Scientist: The target is an MmcQ/YjbR family DNA-binding protein from Chloroflexota: MQHHLEEVSQELQSLFEIEVLHWPGVTTRQMFGYPSYQVKDRLFAFLVAGDVVLTQLRSADRESLARHHAIQKFKTGERELKYWVRITVKDKRDLGVVMPFVRKSYEIALARALDK

The starting minibinder is: SEEEEEEEEFKEILSFPFEDVEDMFNVAMSKKMEEAKRRGNYYVYYAIKRMHESVNSSELRKLPDEEKIRLMYKTYLKAKKLLKKMLEEEEEEQ

Predicted structure:
């Protein structure tokens, strides 16, 4: 059955959240059916149908991630989301490769929130 | 009820910055379009593509943010239902 392709695997979400929800200030909410993750109301990640999306990475971090895992960039309409990167995660090993970059996205979002 | 759940979801979406809502909406619509295309259903693919494009019309861009978010959410719901119907029809044909 494939009518649940728009939903995140419960296993992927559970593994992701075991680490991420313990980080200071993290909240999670559903947005358009996808779990999203914020720190002080700044989005830093969300999960889309087996993908991890990171929203805060600078170009050097995205290049570093690309050396370890295939990445996809985002374009929405005519606008490129320069800080966003999408990573397909097939298993726990893939998640382990990505998790340091999830942490980096979180740290950047937190730093931006505190810079006010 | 379904209507109550949708209103609760809409209110939660309103709690986010507009740019995050817009970006997430565009991702959600793109994923639904690509699912239809991956399954070879180009009628649904183009229907969702047109729904997505209509939200970005110059007239609608002038609406207050809350009204734009409501339009995006309603459009997402239409696309979600259309994709669900497509998947149900494929299942029945097997």
């Amino acid at each position: 059955m494939q009518h649940h392709l728009e939903e995140v695997s419960q296993e992927l979400q559970s593994l992701f959240e075991i680490e991420v929800l313990h980080w200071p200030g993290v909240t999670t909410r559903q947005m358009f059916g996808y779990p999203s993750y914020q720190v002080k109301d700044r989005l830093f990640a969300f999960l889309v149908a087996g993908d991890v999306v990171l929203t805060q990475l600078r170009s050097a971090d995205r290049e570093s991630l690309a050396r370890h895992h295939a990445i996809q960039k985002f374009k929405t309409g005519e606008r490129e989301l320069k800080y966003w990167v999408r990573i397909t995660v097939k298993d726990k090993r893939d998640l382990g490769v990505v998790m340091p970059f999830v942490r980096k996205s979180y740290e950047i979002a937190l730093a931006r929130a505190l810079d006010k | 009820s379904e209507e109550e759940e949708e209103e609760e979801e809409f209110k939660e979406i309103l709690s986010f910055p507009f740019e995050d809502v817009e970006d997430m909406f565009n991702v959600a619509m793109s994923k639904k379009m690509e699912e239809a295309k991956r399954r070879g259903n180009y009628y649904v693919y183009y229907a969702i593509k047109r729904m997505h494009e209509s939200v970005n019309s110059s007239e609608l861009r002038k609406l207050p943010d809350e009204e734009k978010i409501r339009l995006m959410y309603k459009t997402y719901l239409k696309a979600k239902k259309l994709l669900k119907k497509m998947l149900e029809e494929e299942e029945e044909e097997q």

Colleague: All structures and outcomes here are computed, and none has experimental confirmation.

Scientist: Briefly, what does the binder substitution Ala28→Ser do to predicted binding?

Colleague: Essentially nothing, so it is set aside. Alanine in helix 2 rests against target Phe32. Serine also touches target Tyr34 and hydrogen-bonds to the Phe32 backbone, but binder Ser15 and Tyr76 each lose a hydrogen bond, perhaps cancelling the benefit.

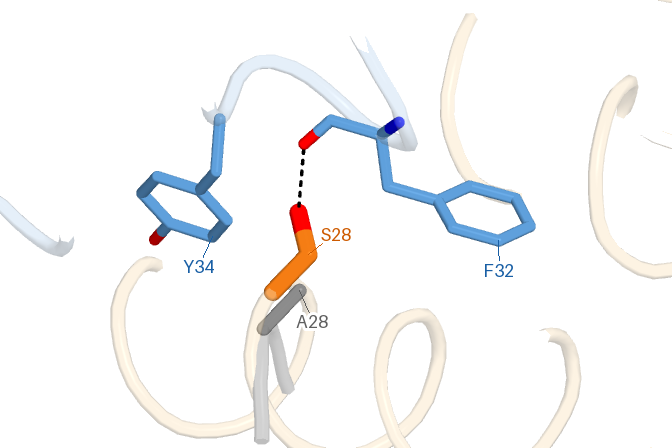
Ala28→Ser beside target Phe32 and Tyr34, with the old side chain gray, the new one orange and target residues blue. Here and below, any dashes link polar atoms that lie close in one sampled model; the text goes by what most predictions agree on, which may be fewer bonds.

Scientist: A quick check on Asp20→Asn with Met24→Ile: gain, loss or wash?

Colleague: A predicted wash, and neither is kept. Both lie in helix 2. Position 20 meets target Leu43 with or without its charge. Isoleucine stays among target Met31, Phe32 and Phe46, trading Tyr34 for Leu43, so this hydrophobic patch seems to accept either shape.

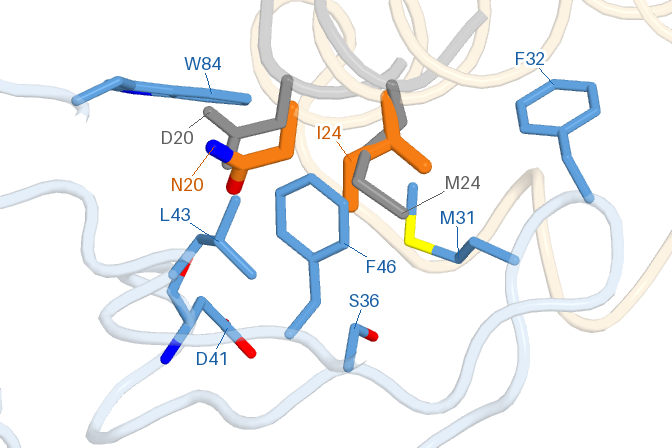
Met24→Ile and Asp20→Asn with target residues including Met31, Phe32, Leu43 and Phe46.

Scientist: Is binding preserved in the Phe16→Val variant?

Colleague: Preserved and greatly improved, in the prediction, making this the best design so far. In the loop after helix 1, valine keeps phenylalanine's contacts with target Arg29 and Met31 but loses Gln38. Binder Pro17 now reaches target Asp41, while binder Glu19 and Asp20 form salt bridges with target Arg42. The smaller side chain probably lets the loop settle closer.

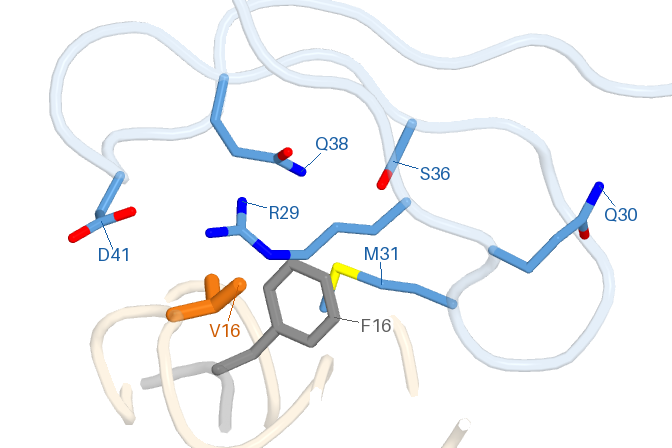
Phe16→Val with target residues including Arg29, Met31, Gln38 and Asp41.

Scientist: Is complex formation favoured or disfavoured by Phe25→Trp with Glu91→Ser?

Colleague: Neither, as modelled, so both are dropped. The larger ring in helix 2 lies against target Phe32 just as the old one does. In helix 4, glutamate only grazes the target's N-terminus, and serine makes no lasting contact.

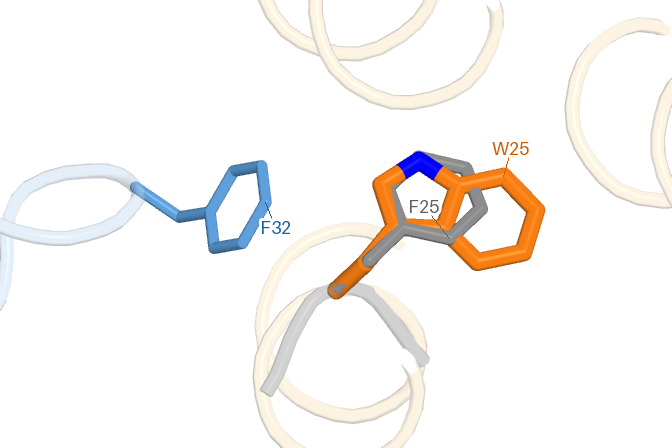
Phe25→Trp beside target Phe32.

Scientist: Does Glu35→Met undermine the best design so far?

Colleague: No, it is predicted to keep pace, though it isn't adopted. Both side chains merely brush target Leu5 from helix 2, so methionine probably buries too little surface to help.

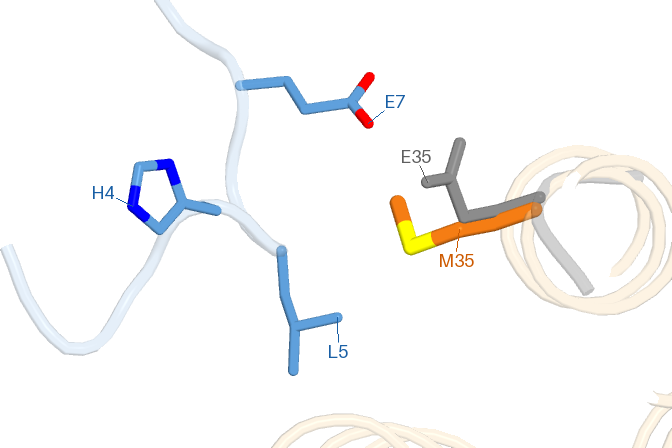
Glu35→Met near target His4, Leu5 and Glu7.

Scientist: What about Lys84→Ile plus Glu91→Arg?

Colleague: No real effect on predicted binding, and neither stays. Position 84 in helix 4 has no lasting target contact either way, and arginine loses glutamate's faint touch on target Met1 and His3. Charge at these positions seems to matter little.

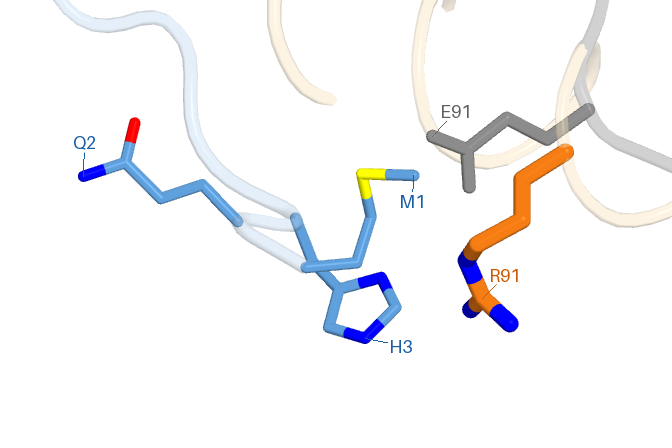
Glu91→Arg near target Met1, Gln2 and His3.

Scientist: Gain, loss or wash for Asp23→Asn with Leu83→Phe?

Colleague: A computed wash, so nothing carries forward. In helix 2, asparagine still lies against target Leu81 and Trp84 but, being neutral, loses the salt bridge to Arg79. Binder Asp20 also loses its bridge to target Arg42. Position 83 in helix 4 shifts from target Leu5 to Glu6. Either those bridges are dispensable or phenylalanine compensates.

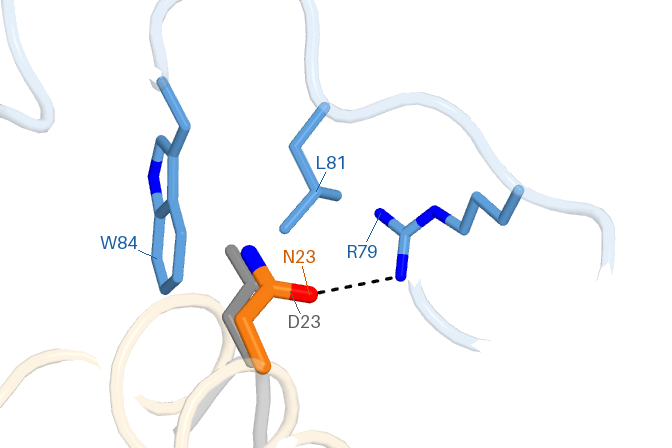
Asp23→Asn with target Arg79, Leu81 and Trp84.

Scientist: Does binding survive Ser15→Tyr with Asn26→Asp?

Colleague: It is predicted to improve, and this becomes the best design so far. At the end of helix 1, tyrosine replaces serine's hydrogen bond to target Arg29 with packing, which suits a ring beside arginine, and binder Glu12 gains a salt bridge to that residue. In helix 2, asparagine barely reaches target Thr76, whereas Asp26 packs against it, adds a backbone hydrogen bond and pairs with target Arg79. Either substitution could be responsible.

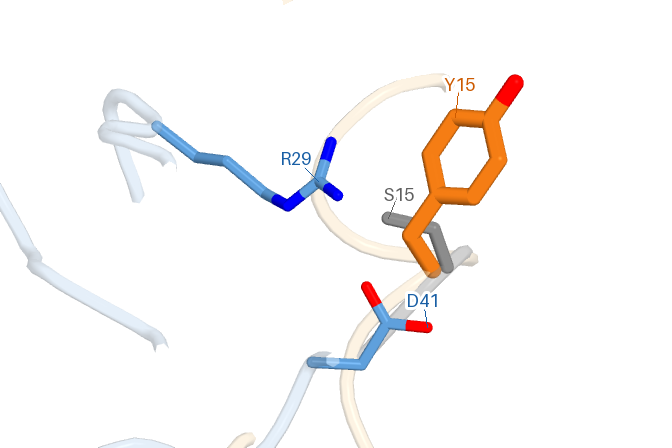
Ser15→Tyr with target Arg29 and Asp41.

Scientist: Do Lys32→Arg and Glu91→Val favour or disfavour the complex?

Colleague: Neither, by prediction, and they aren't retained. In helix 2, arginine turns lysine's glancing contact with target Glu6 into a salt bridge, but such a pair at the interface's edge may be worth little in water. Position 91 stays clear of the target.

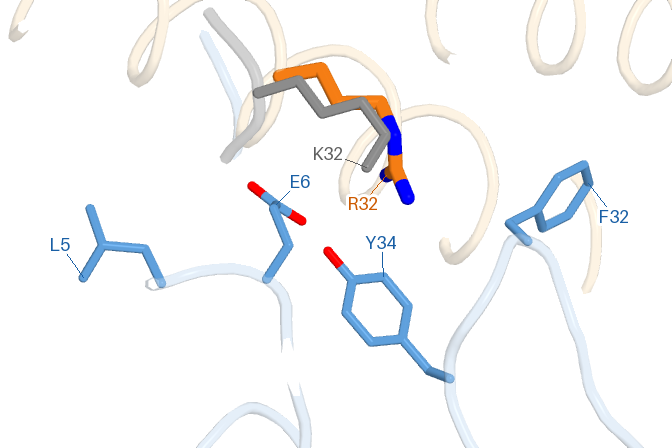
Lys32→Arg with target Leu5, Glu6, Phe32 and Tyr34.

Scientist: Does Phe25→Thr with Lys31→Glu undermine what already works?

Colleague: Yes, predicted binding falls, and the pair is discarded. In helix 2, lysine sits near the like-charged target Arg86, while glutamate forms a salt bridge with it and touches Val48. That looks helpful, but threonine offers target Phe32 much less surface than phenylalanine, and binder Pro17 and Val21 lose contacts. Since tryptophan is tolerated at 25, losing the ring is a plausible cause, though it isn't tested alone.

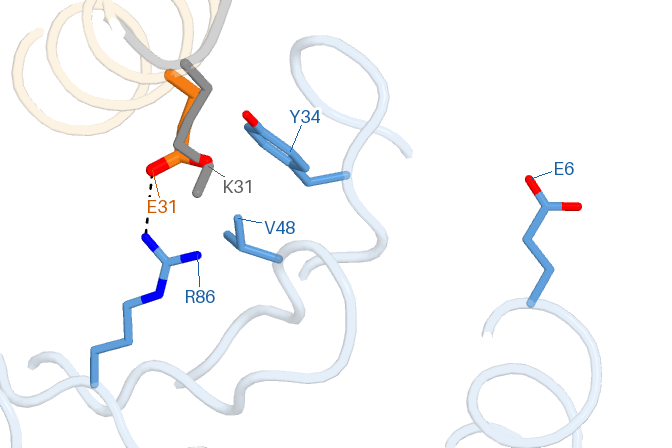
Lys31→Glu with target Glu6, Tyr34, Val48 and Arg86.

Scientist: Briefly, Ser30→Asn and binding?

Colleague: No predicted effect, so serine stays. It only skims target Thr76 from helix 2, whereas the longer asparagine hydrogen-bonds to it. That bond may simply replace one with water.

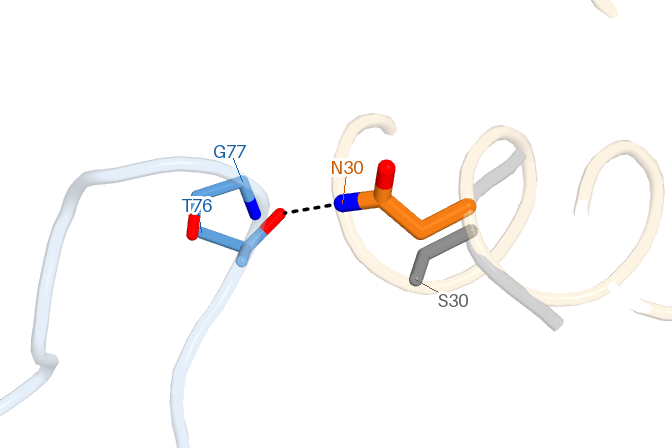
Ser30→Asn near target Thr76 and Gly77.

Scientist: And Val16→Lys with Val21→Ile: gain, loss or wash?

Colleague: A large predicted loss, so both valines stay. Lysine in the loop forms a salt bridge with target Asp41, but gives up Met31 and brings positive charge near Arg29. Isoleucine in helix 2 keeps target Phe32 yet also loses Met31, and binder Glu9 loses its hold on target Gln30, Phe32 and Gly33. Repulsion and poorer packing may both contribute.

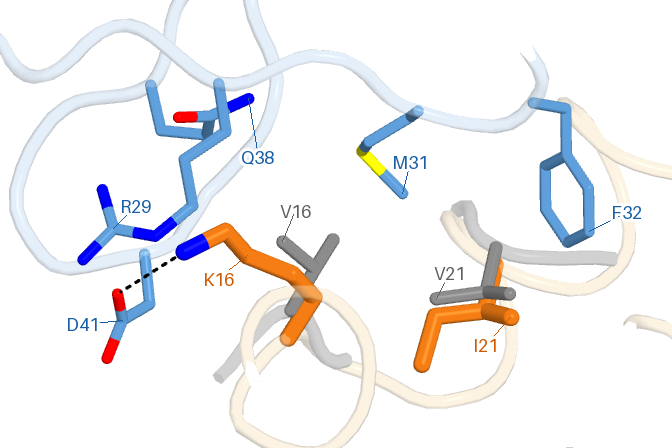
Val16→Lys and Val21→Ile with target Arg29, Met31, Phe32, Gln38 and Asp41.

Scientist: Is binding preserved with Pro17→Asn and Ala28→Ser?

Colleague: Preserved and improved, as computed, giving a new best design so far. Asparagine keeps the loop against target Asp41 and Arg42, adding a hydrogen bond to Arg42 and a backbone-to-backbone one with Asp41. Unlike proline, it has a backbone NH to donate. Ser28 bonds to the target Phe32 backbone and binder Met72 joins that residue, although binder Glu9 loses its hydrogen bonds and Glu19 its salt bridge. Serine alone is neutral in the first step, which points toward Asn17, but the background differs.

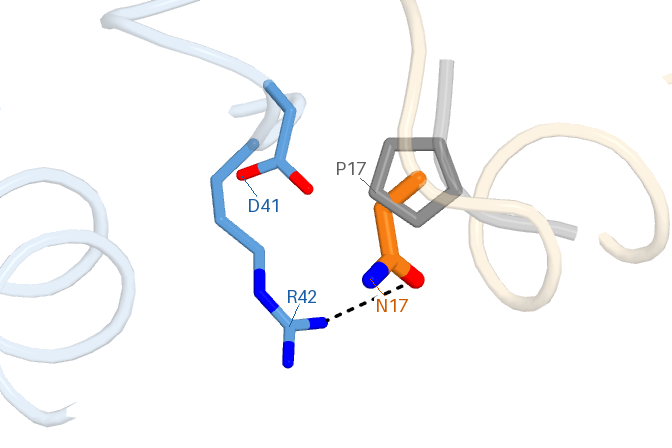
Pro17→Asn with target Asp41 and Arg42.

Scientist: Is complex formation favoured by Glu35→Leu with Arg38→Trp?

Colleague: It is strongly disfavoured in the prediction, and both are dropped. The original helix 2 residues scarcely touch target Leu5, and the variant cannot be placed reliably on the target, so contacts don't explain the loss. Methionine's tolerance at 35 casts some suspicion on tryptophan.

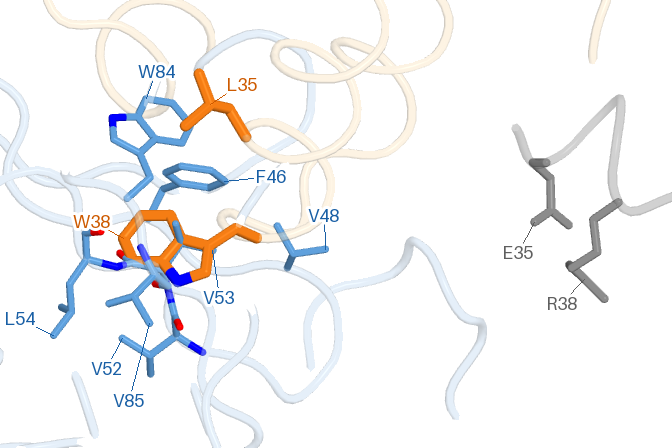
Glu35→Leu and Arg38→Trp, laid onto the earlier design's pose, with target residues including Phe46, Val48 and Trp84.

Scientist: Does Ile13→Leu undermine the best design so far?

Colleague: No, modelled binding holds level, and isoleucine remains. Both isomers pack against target Met31 and Phe32 from helix 1, suggesting that hydrophobic bulk matters more here than branching.

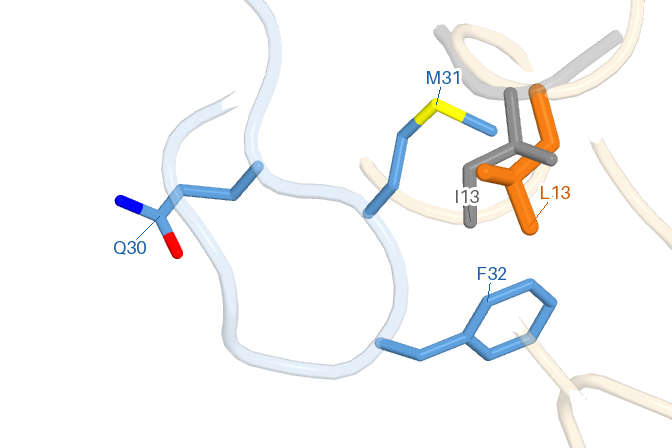
Ile13→Leu with target Gln30, Met31 and Phe32.

Scientist: What do Asp23→Met and Val27→Glu do to binding?

Colleague: They sharply impair it, by prediction, and are discarded. Methionine keeps target Leu81 and Trp84 but loses the Arg79 salt bridge. Valine, a turn further along helix 2, nestles among target Phe46, Phe74 and Trp84, while glutamate touches only Tyr34 and Phe74. The Asp23→Asn variant loses the same bridge without harm, so putting charge into an aromatic pocket is the likelier cause.

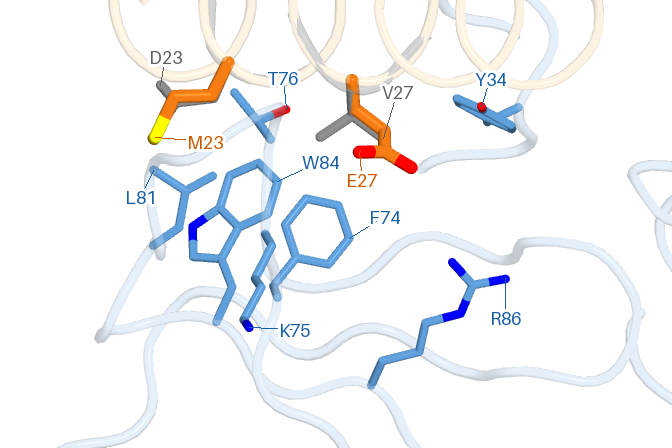
Val27→Glu and Asp23→Met with target residues including Tyr34, Phe74, Leu81 and Trp84.

Scientist: Gain, loss or wash for Thr75→Ala?

Colleague: A predicted wash, so it isn't kept. Neither side chain at this helix 4 position makes lasting contact with the target.

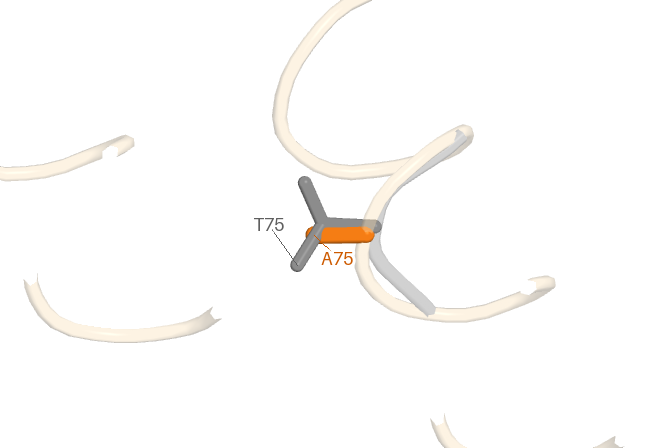
Thr75→Ala, with no target residue close enough to be drawn.

Scientist: Is binding preserved with Ser30→Asn on the current background?

Colleague: Yes, essentially unchanged in the prediction, and serine stays. It has no stable target contact, while asparagine again hydrogen-bonds to target Thr76, and binder Val27 adds a backbone bond there. Extra bonds at this edge appear to bring little.

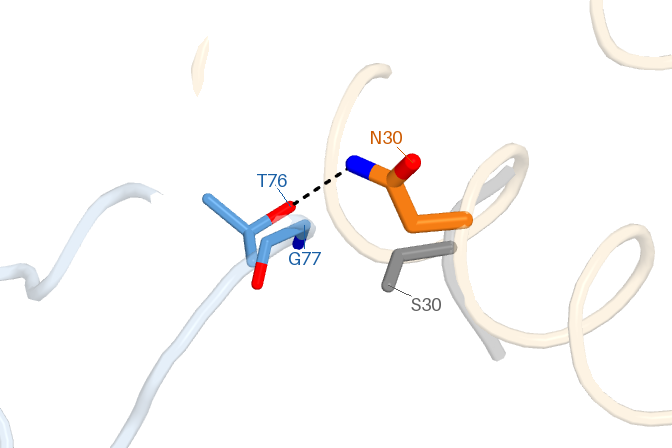
Ser30→Asn beside target Thr76 and Gly77.

Scientist: Which design is best overall?

Colleague: The one carrying Ser15→Tyr, Phe16→Val, Pro17→Asn, Asn26→Asp and Ala28→Ser. Its interface is confidently modelled, and it is predicted to bind far better than the start: SEEEEEEEEFKEILYVNFEDVEDMFDVSMSKKMEEAKRRGNYYVYYAIKRMHESVNSSELRKLPDEEKIRLMYKTYLKAKKLLKKMLEEEEEEQ

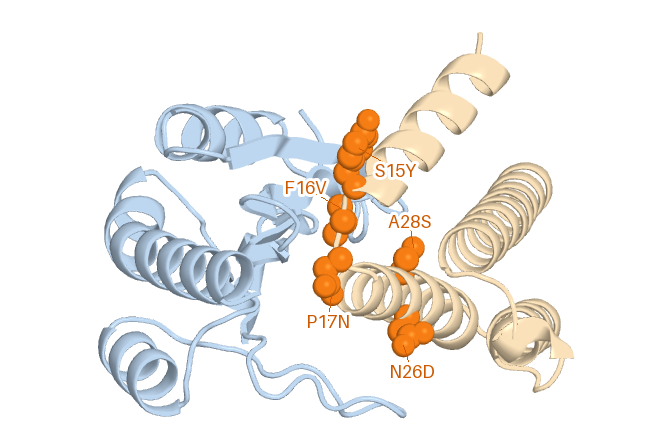
The final complex, with the target pale blue, the binder pale orange and side chains that differ from the start as orange spheres.

Scientist: So what does this target want from a binder?

Colleague: The predictions favour hydrophobic cover for target Met31 and Phe32, supplied by binder Ile13, Val21, Met24 and Phe25, with Met72, Tyr73 and Tyr76 also surrounding Phe32. Binder Val27 fits against target Phe46, Phe74 and Trp84. Similar side chains are tolerated at 13, 24 and 25.

In the binder's loop, they favour compact valine at 16, the clearest single gain, and probably a hydrogen-bonding residue at 17 facing target Asp41 and Arg42. Binder Glu12 and Tyr15 suit target Arg29, and Ser28 suits the Phe32 backbone. Asp26 arrives with a gain, but its contacts do not persist in the final model.

The combinations to avoid are those that put charge at binder 16 or 27, shrink the ring at 25, or make both 35 and 38 hydrophobic, though each warning comes from paired substitutions. Extra polar contacts at the rim, as at 30 and 32, bring little predicted benefit.